Mutations in a minibinder against a Collimonas HPt domain

The starting design is a helical minibinder of 65 residues that lays its second and third helices against a largely helical face of an HPt domain-containing protein from Collimonas. All structures and changes in binding described here are computed rather than measured.

Target sequence: MKRCLNLAFQENNQPPTMQSHICHHFSPEMFLKHSYNDKSVFVDLCKLFLQVGGEQFARLKSAVQAGNVSATTQECHALKGTLLISGADAAVRLLDQIEIEFNRKKRVCTAEKILELQNEIMLTLDEVRDFLAELESLELQY

Starting design: MKKLIKKIKKLMPKIKSPKLLRFFRKYVARAEDAMDNGDDDETEEIYYILYFLYEVLKYLNKKSQ

Modelled complex:
């Protein structure tokens, strides 16, 4: 459980909601590190992550459904980069499993594995969206 | 990775935010240094992050049209 331990709800100007956010599906710390610890760049990249991540998954799903080995490999690489910059470790592990099966078995993954990845990516996108909304709320206060 | 860097550099002038442009420049420089030094682990990590950066640039290019 990666909850912040800011339990001093009586302290003014503390952002307890931001620290109470559960980050199970991405790592704000890793994403910020990849943004060279620049908050403005981090916010911009989060917004861009939200714009491109869903379409990247849709392209991967289409390539898998078409049985297109070359396209599947390329979309796996593109999506892996997106997941790595955000520290989305669970989604990366699922994607690695898909890529390994592809390379070893020369077959697209099962619909079940794609659904697992879809669910994890949706949770990741939701978490990034919520975190970004919390940051924007704090900006208005500070 | 050389081809991916060339694609990124072609699209980078379309970045309007100076901070974001500096960020892309830092990553491209880091990628070129990793290739020159033969750091295979660093090169692999950067390779995937460059794919994300390229997706961002493609999105920004489509949005500006």
């Amino acid at each position: 459980m990666k909850r912040c331990l800011n339990l001093a709800f009586q302290e003014n100007n503390q952002p307890p909601t931001m620290q109470s956010h559960i980050c199970h599906h991405f790592s704000p710390e890793m994403f910020l590190k990849h943004s060279y610890n620049d908050k403005s760049v981090f916010v911009d990249l989060c917004k861009l992550f939200l714009q491109v991540g869903g379409e990247q998954f849709a392209r991967l799903k289409s390539a898998v459904q078409a049985g297109n080995v070359s396209a599947t490999t390329q979309e796996c690489h593109a999506l892996k980069g997106t997941l790595l910059i955000s520290g989305a470790d669970a989604a990366v592990r699922l994607l690695d499993q898909i890529e390994i099966e592809f390379n070893r078995k020369k077959r697209v993954c099962t619909a079940e594995k794609i659904l697992e990845l879809q669910n994890e990516i949706m949770l990741t996108l939701d978490e990034v969206r919520d975190f970004l909304a919390e940051l924007e709320s704090l900006e208005l206060q500070y | 990775m050389k081809k991916l860097i060339k694609k990124i550099k072609k699209l980078m002038p379309k970045i309007k935010s100076p901070k974001l442009l500096r960020f892309f420049r830092k990553y491209v420089a880091r990628a070129e240094d990793a290739m020159d030094n033969g750091d295979d682990d660093e090169t692999e990590e950067i390779y995937y992050i460059l794919y994300f950066l390229y997706e961002v640039l493609k999105y920004l290019n489509k949005k500006s049209q």

On binder helix 3, Phe52 sits among target Phe49, Val52, Gly81, Thr82 and Ile85, Tyr48 lies against target His77, Lys80 and Leu84, and Glu55 forms a salt bridge with target Arg59. On helix 2, Phe23, Lys26 and Tyr27 gather around target Tyr36. Throughout, residues not marked as the target's belong to the binder.

Should I49F/F52M be adopted, the target is predicted to be held far more weakly. The new ring at 49 reaches target Leu45 and Ile85, but Met52 gives up target Phe49, Val52 and Gly81 while picking up target Phe31. A flexible methionine may fill this hydrophobic site less well than a ring, though either mutation could be responsible.

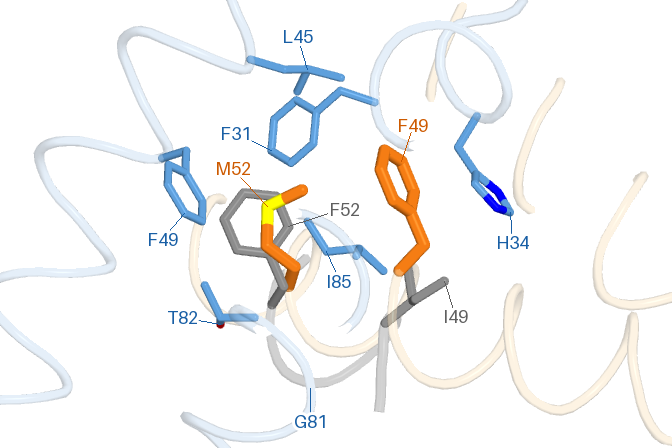
I49F/F52M near target His34, Phe49 and Ile85, with old side chains gray, new ones orange and target residues blue. The close-ups each come from a single predicted structure, whose polar contacts are dashed; some don't hold up in repeat predictions, and the text doesn't count them.

Of the starting design and the F23L/E55D variant, neither is predicted to be the better binder. Leu23 keeps the phenylalanine's contacts with target Ser35, Tyr36, Val41 and Leu45, and the shorter Asp55 leaves target Ala78 but still pairs with target Arg59. Conserved chemistry seems sufficient here, and the starting design stays.

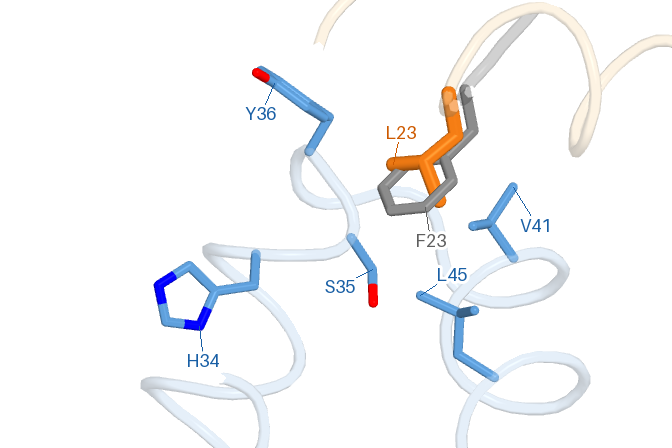
F23L beside target Ser35, Tyr36, Val41 and Leu45.

For Y27K/Y48E, the computed consequence for complex formation is essentially no difference. Lys27 preserves the contact with target Tyr36 and the hydrogen bond to the backbone of target His34. Glu48 keeps the tyrosine's neighbors and hydrogen-bonds to target His77, perhaps offsetting the bond that Tyr47 loses there. Neither mutation is kept.

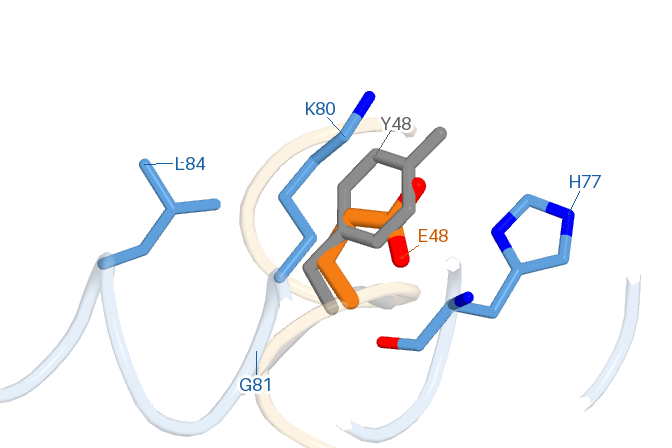
Y48E beside target His77, Lys80 and Leu84.

On K19Q/F52L, the prediction is much worse binding. Position 19 only grazes the target before and after, whereas Leu52 no longer reaches target Phe49 and Val52. This suggests that leucine, although hydrophobic, is too small to replace the ring.

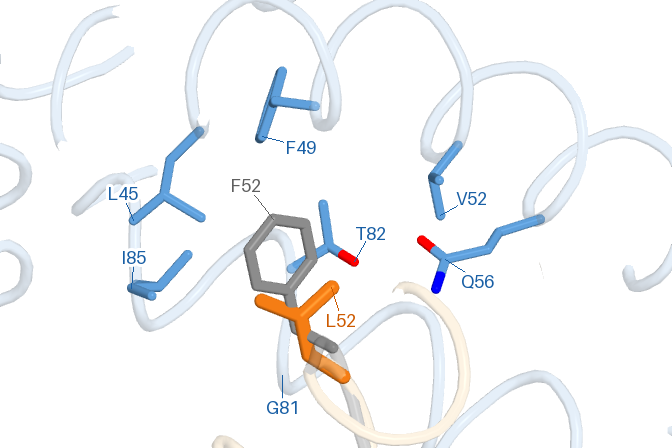
F52L among target Phe49, Val52, Thr82 and Ile85.

Modeled next is K19R/I49N, which appears to enhance binding. Where the lysine scarcely met the target, Arg19 rests on target Ser40 and Val41 and forms a salt bridge with target Asp44. Asn49 touches target Ile85 where the isoleucine touched target His34. The charge pair is a plausible source of the gain, but its share is not isolated. Both mutations are carried forward in the best design so far.

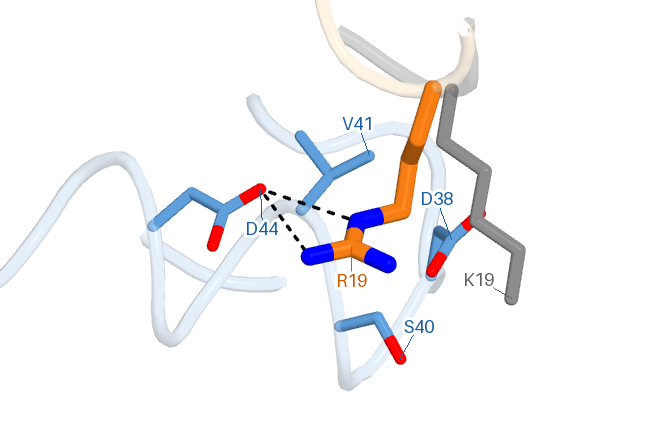
K19R near target Asp38, Ser40, Val41 and Asp44.

With R19Q/K26V added, the target is expected to be held about as tightly, and the pair is not kept. Gln19 loses the salt bridge but hydrogen-bonds to target Ser40. Val26 still touches target Tyr36, which gains a hydrogen bond from Arg30. The salt bridge thus seems dispensable in this combination.

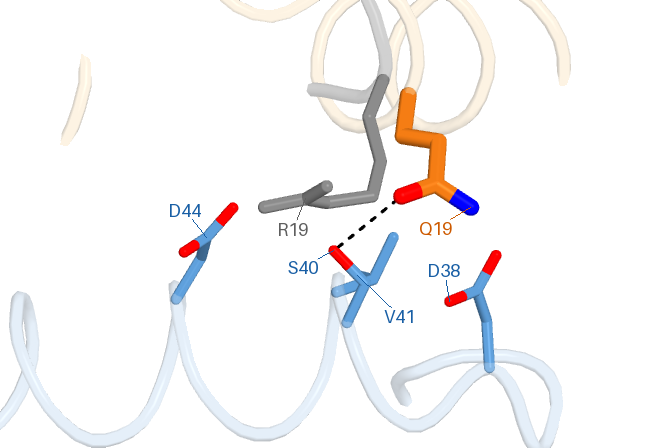
R19Q near target Ser40, Val41 and Asp44.

Between the best design so far and the R30P/N49Y variant, the better predicted binder is the former. Tyr49 adds a hydrogen bond to target His34 and contact with target Leu84, while Pro30 loses only a glancing touch on target Tyr36. These contacts do not explain the loss. Proline, which lacks a backbone amide hydrogen, may disturb helix 2.

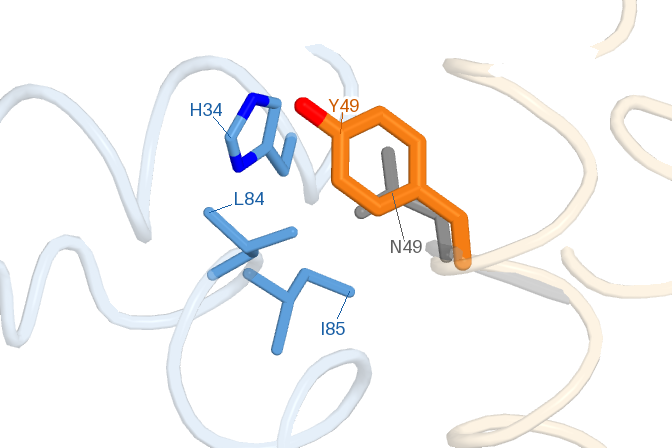
N49Y beside target His34, Leu84 and Ile85.

The modeled consequence of Y27P/N49M for complex formation is a loss. Pro27 still meets target Tyr36, and Met49 keeps target Ile85 while adding target His34. Again the contacts offer little explanation; a helical proline or extra bulk at 49 could be at fault.

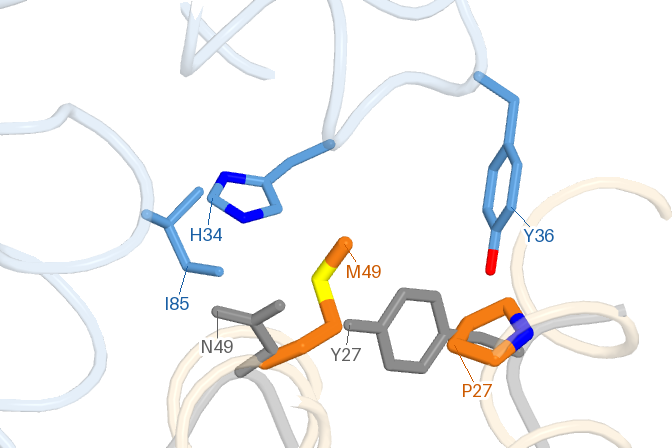
Y27P/N49M with target His34, Tyr36 and Ile85.

For R19Q/Y48E, the computed verdict is far worse binding. Gln19 drops the salt bridge to target Asp44. Glu48 leaves target Lys80 and Gly81 and hydrogen-bonds to target His77, which loses its bond with Tyr47. Each mutation was tolerated in another setting, so weakening both sites at once may be what matters.

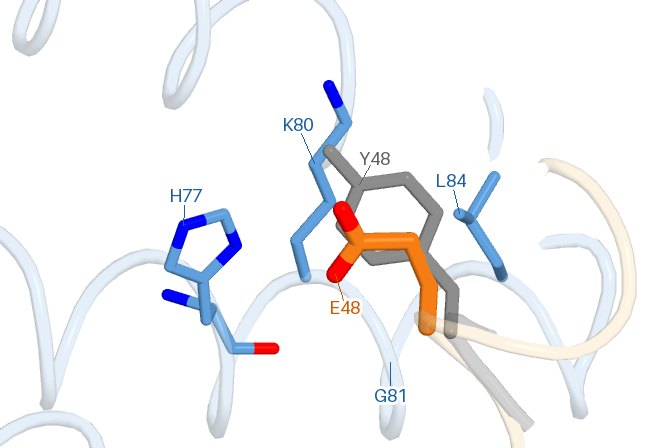
Y48E near target His77, Lys80, Gly81 and Leu84.

When E45W/F52L is modeled, it appears to impair binding severely. Beforehand, Glu45 just brushes target His34 and Phe52 rests on target Phe49, Thr82 and Ile85. The variant cannot be placed reliably, so its contacts are unknown. The result fits a need for Phe52, although the bulky tryptophan may contribute.

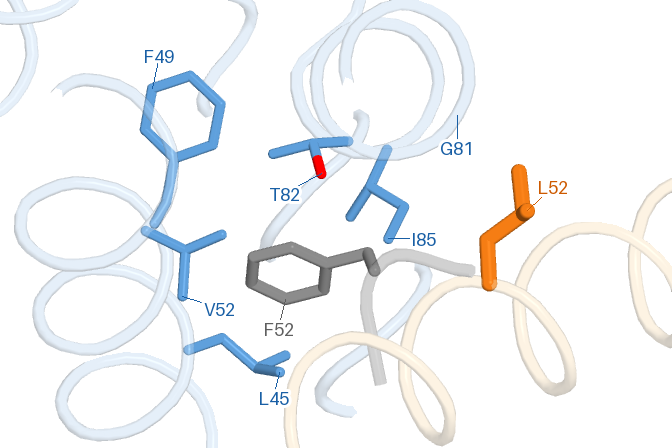
F52L with target Leu45, Phe49, Thr82 and Ile85.

Should R19S/Y48Q be adopted, a weaker hold on the target is predicted. Ser19 hydrogen-bonds to target Ser40 but offers no charge to target Asp44. Gln48 retains only target Leu84, and Tyr47 loses its bond to target His77. Giving up the arginine and the broad tyrosine ring together again seems costly.

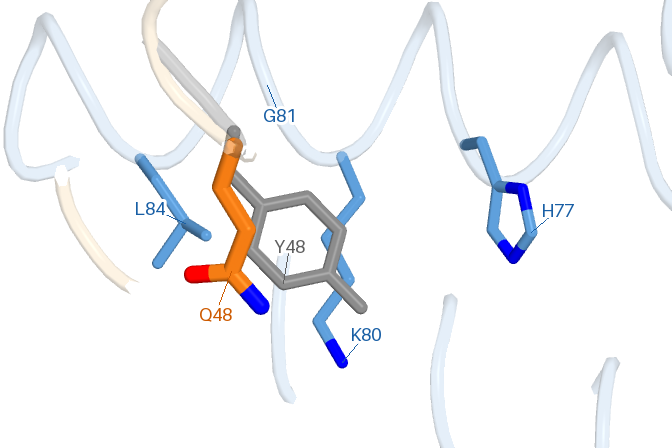
Y48Q beside target Lys80, Gly81 and Leu84.

Of the best design so far and the K26R/Y27F variant, the better predicted binder is the variant. Both positions lie against target Tyr36 before and after, so the contacts do not reveal why. Arginine's flat guanidinium group and the less polar phenylalanine may suit that aromatic ring. Both mutations join K19R/I49N in the new best design so far.

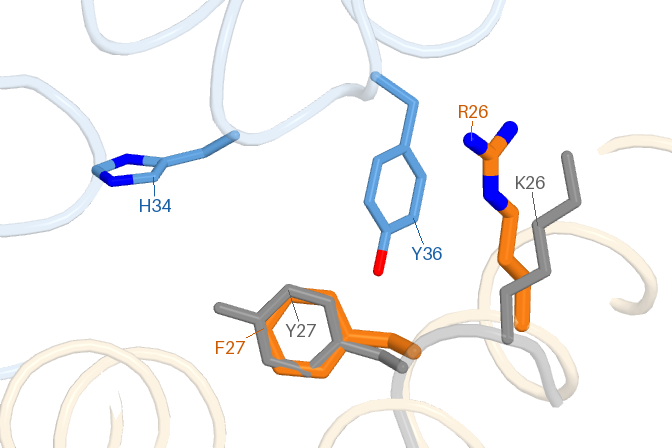
K26R/Y27F near target His34 and Tyr36.

For R26M/F27I, the predicted effect on complex formation is a loss. Met26 and Ile27 both still touch target Tyr36, while Asn49 parts from target Ile85. Hydrophobic contact alone may not match what the flat arginine and phenylalanine groups offer together.

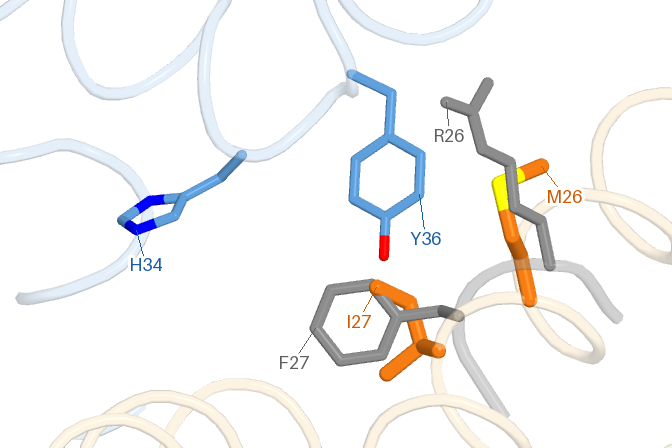
R26M/F27I near target His34 and Tyr36.

On N49H/F52N, the computed call is far worse binding. Asn49 had touched target His34 and Ile85, and Phe52 target Leu45, Phe49, Thr82 and Ile85, but no dependable arrangement emerges for the variant. A small, polar asparagine probably suits the hydrophobic site at 52 poorly, though the histidine's part cannot be separated.

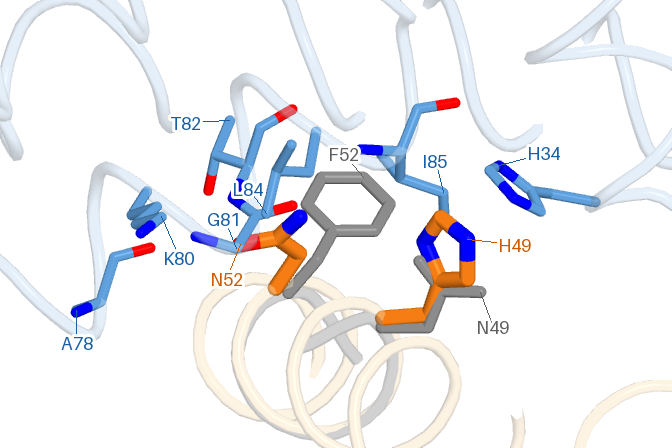
N49H/F52N superimposed on the earlier design's pose, near target His34, Thr82 and Ile85.

The next variant modeled is E45D/E55D, and it appears to impair binding greatly. Both acids become shorter: Asp45 loses the hydrogen bond to target His34, and Asp55 leaves target Ala78 while keeping its salt bridge to target Arg59. Because E55D was tolerated earlier, suspicion falls on position 45, but the surrounding sequence differs.

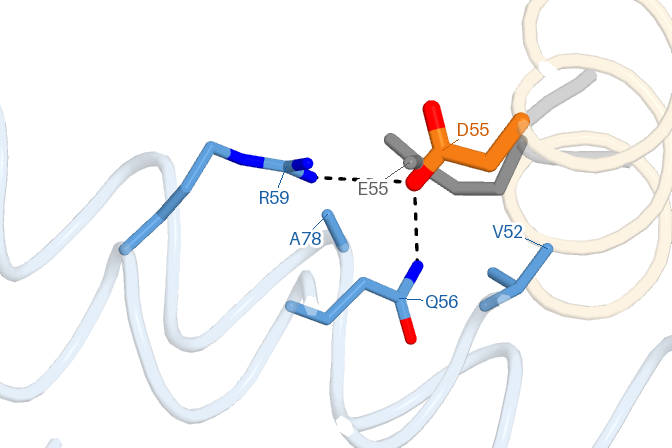
E55D beside target Gln56, Arg59 and Ala78.

If K16E/R30E is adopted, the target is expected to be held about equally tightly. Loop position 16 makes no lasting contact either way, and Glu30 rests on target Tyr36 as the arginine did, adding a hydrogen bond. Neither original residue has a salt bridge to the target, which may explain why reversing their charges matters little. The pair is not kept.

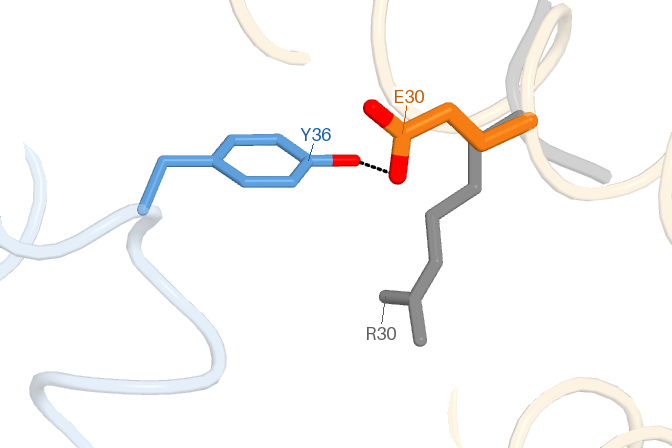
R30E beside target Tyr36.

Between the best design so far and the I5L/Y51M variant, the prediction favors neither, and the design is unchanged. Position 5, on helix 1, stays out of the interface. Met51 covers target His77 and Ala78 as the tyrosine did, suggesting that this contact needs no ring.

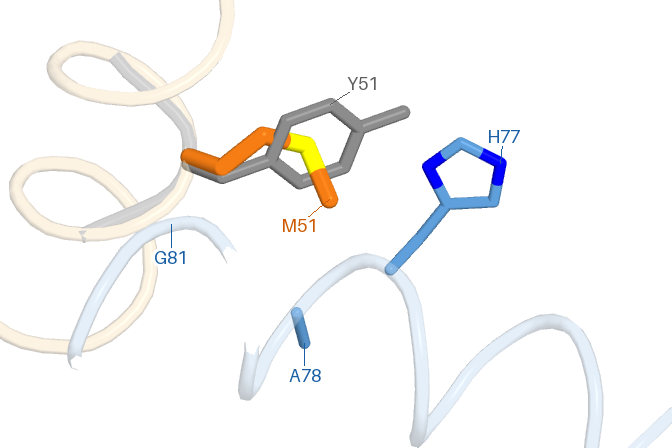
Y51M beside target His77 and Ala78.

The best design overall carries K19R/K26R/Y27F/I49N. It has a confidently modeled interface and is predicted to bind far better than the starting design.

Final design: MKKLIKKIKKLMPKIKSPRLLRFFRRFVARAEDAMDNGDDDETEEIYYNLYFLYEVLKYLNKKSQ

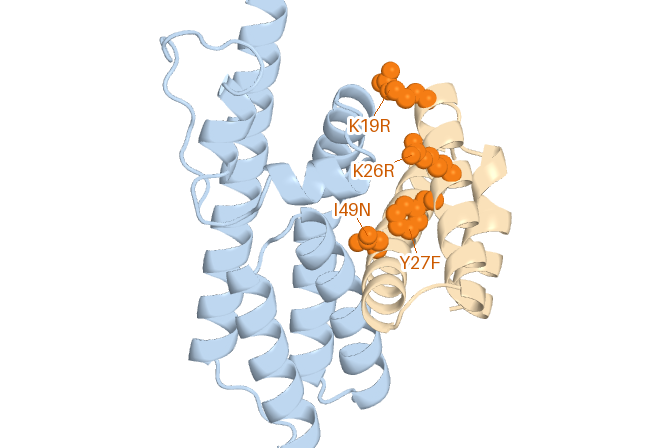
The final complex, with the target pale blue, the binder pale orange and the K19R/K26R/Y27F/I49N side chains as orange spheres.

The predictions favor, most consistently, a phenylalanine at binder position 52, set among target Leu45, Phe49, Thr82 and Ile85. Every variant replacing it fares far worse, although each also carries another mutation. Along the same helix they favor Tyr48 against target Lys80, Gly81 and Leu84, and glutamates at 45 and 55 for target His34 and Arg59. Asparagine serves at 49, where no variant with a larger residue helps. Val56, Tyr59 and Leu60 cover target Leu48, but alternatives there are untested.

On helix 2, the predictions favor Arg19 beside target Asp44, a hydrophobic residue at 23, and Arg26 with Phe27 against target Tyr36. Positions 5, 16, 30 and 51 appear to allow some variation. The changes to avoid are prolines in helix 2, replacing Arg19 and Tyr48 together, shortening both glutamates at once, and giving up the ring at 52.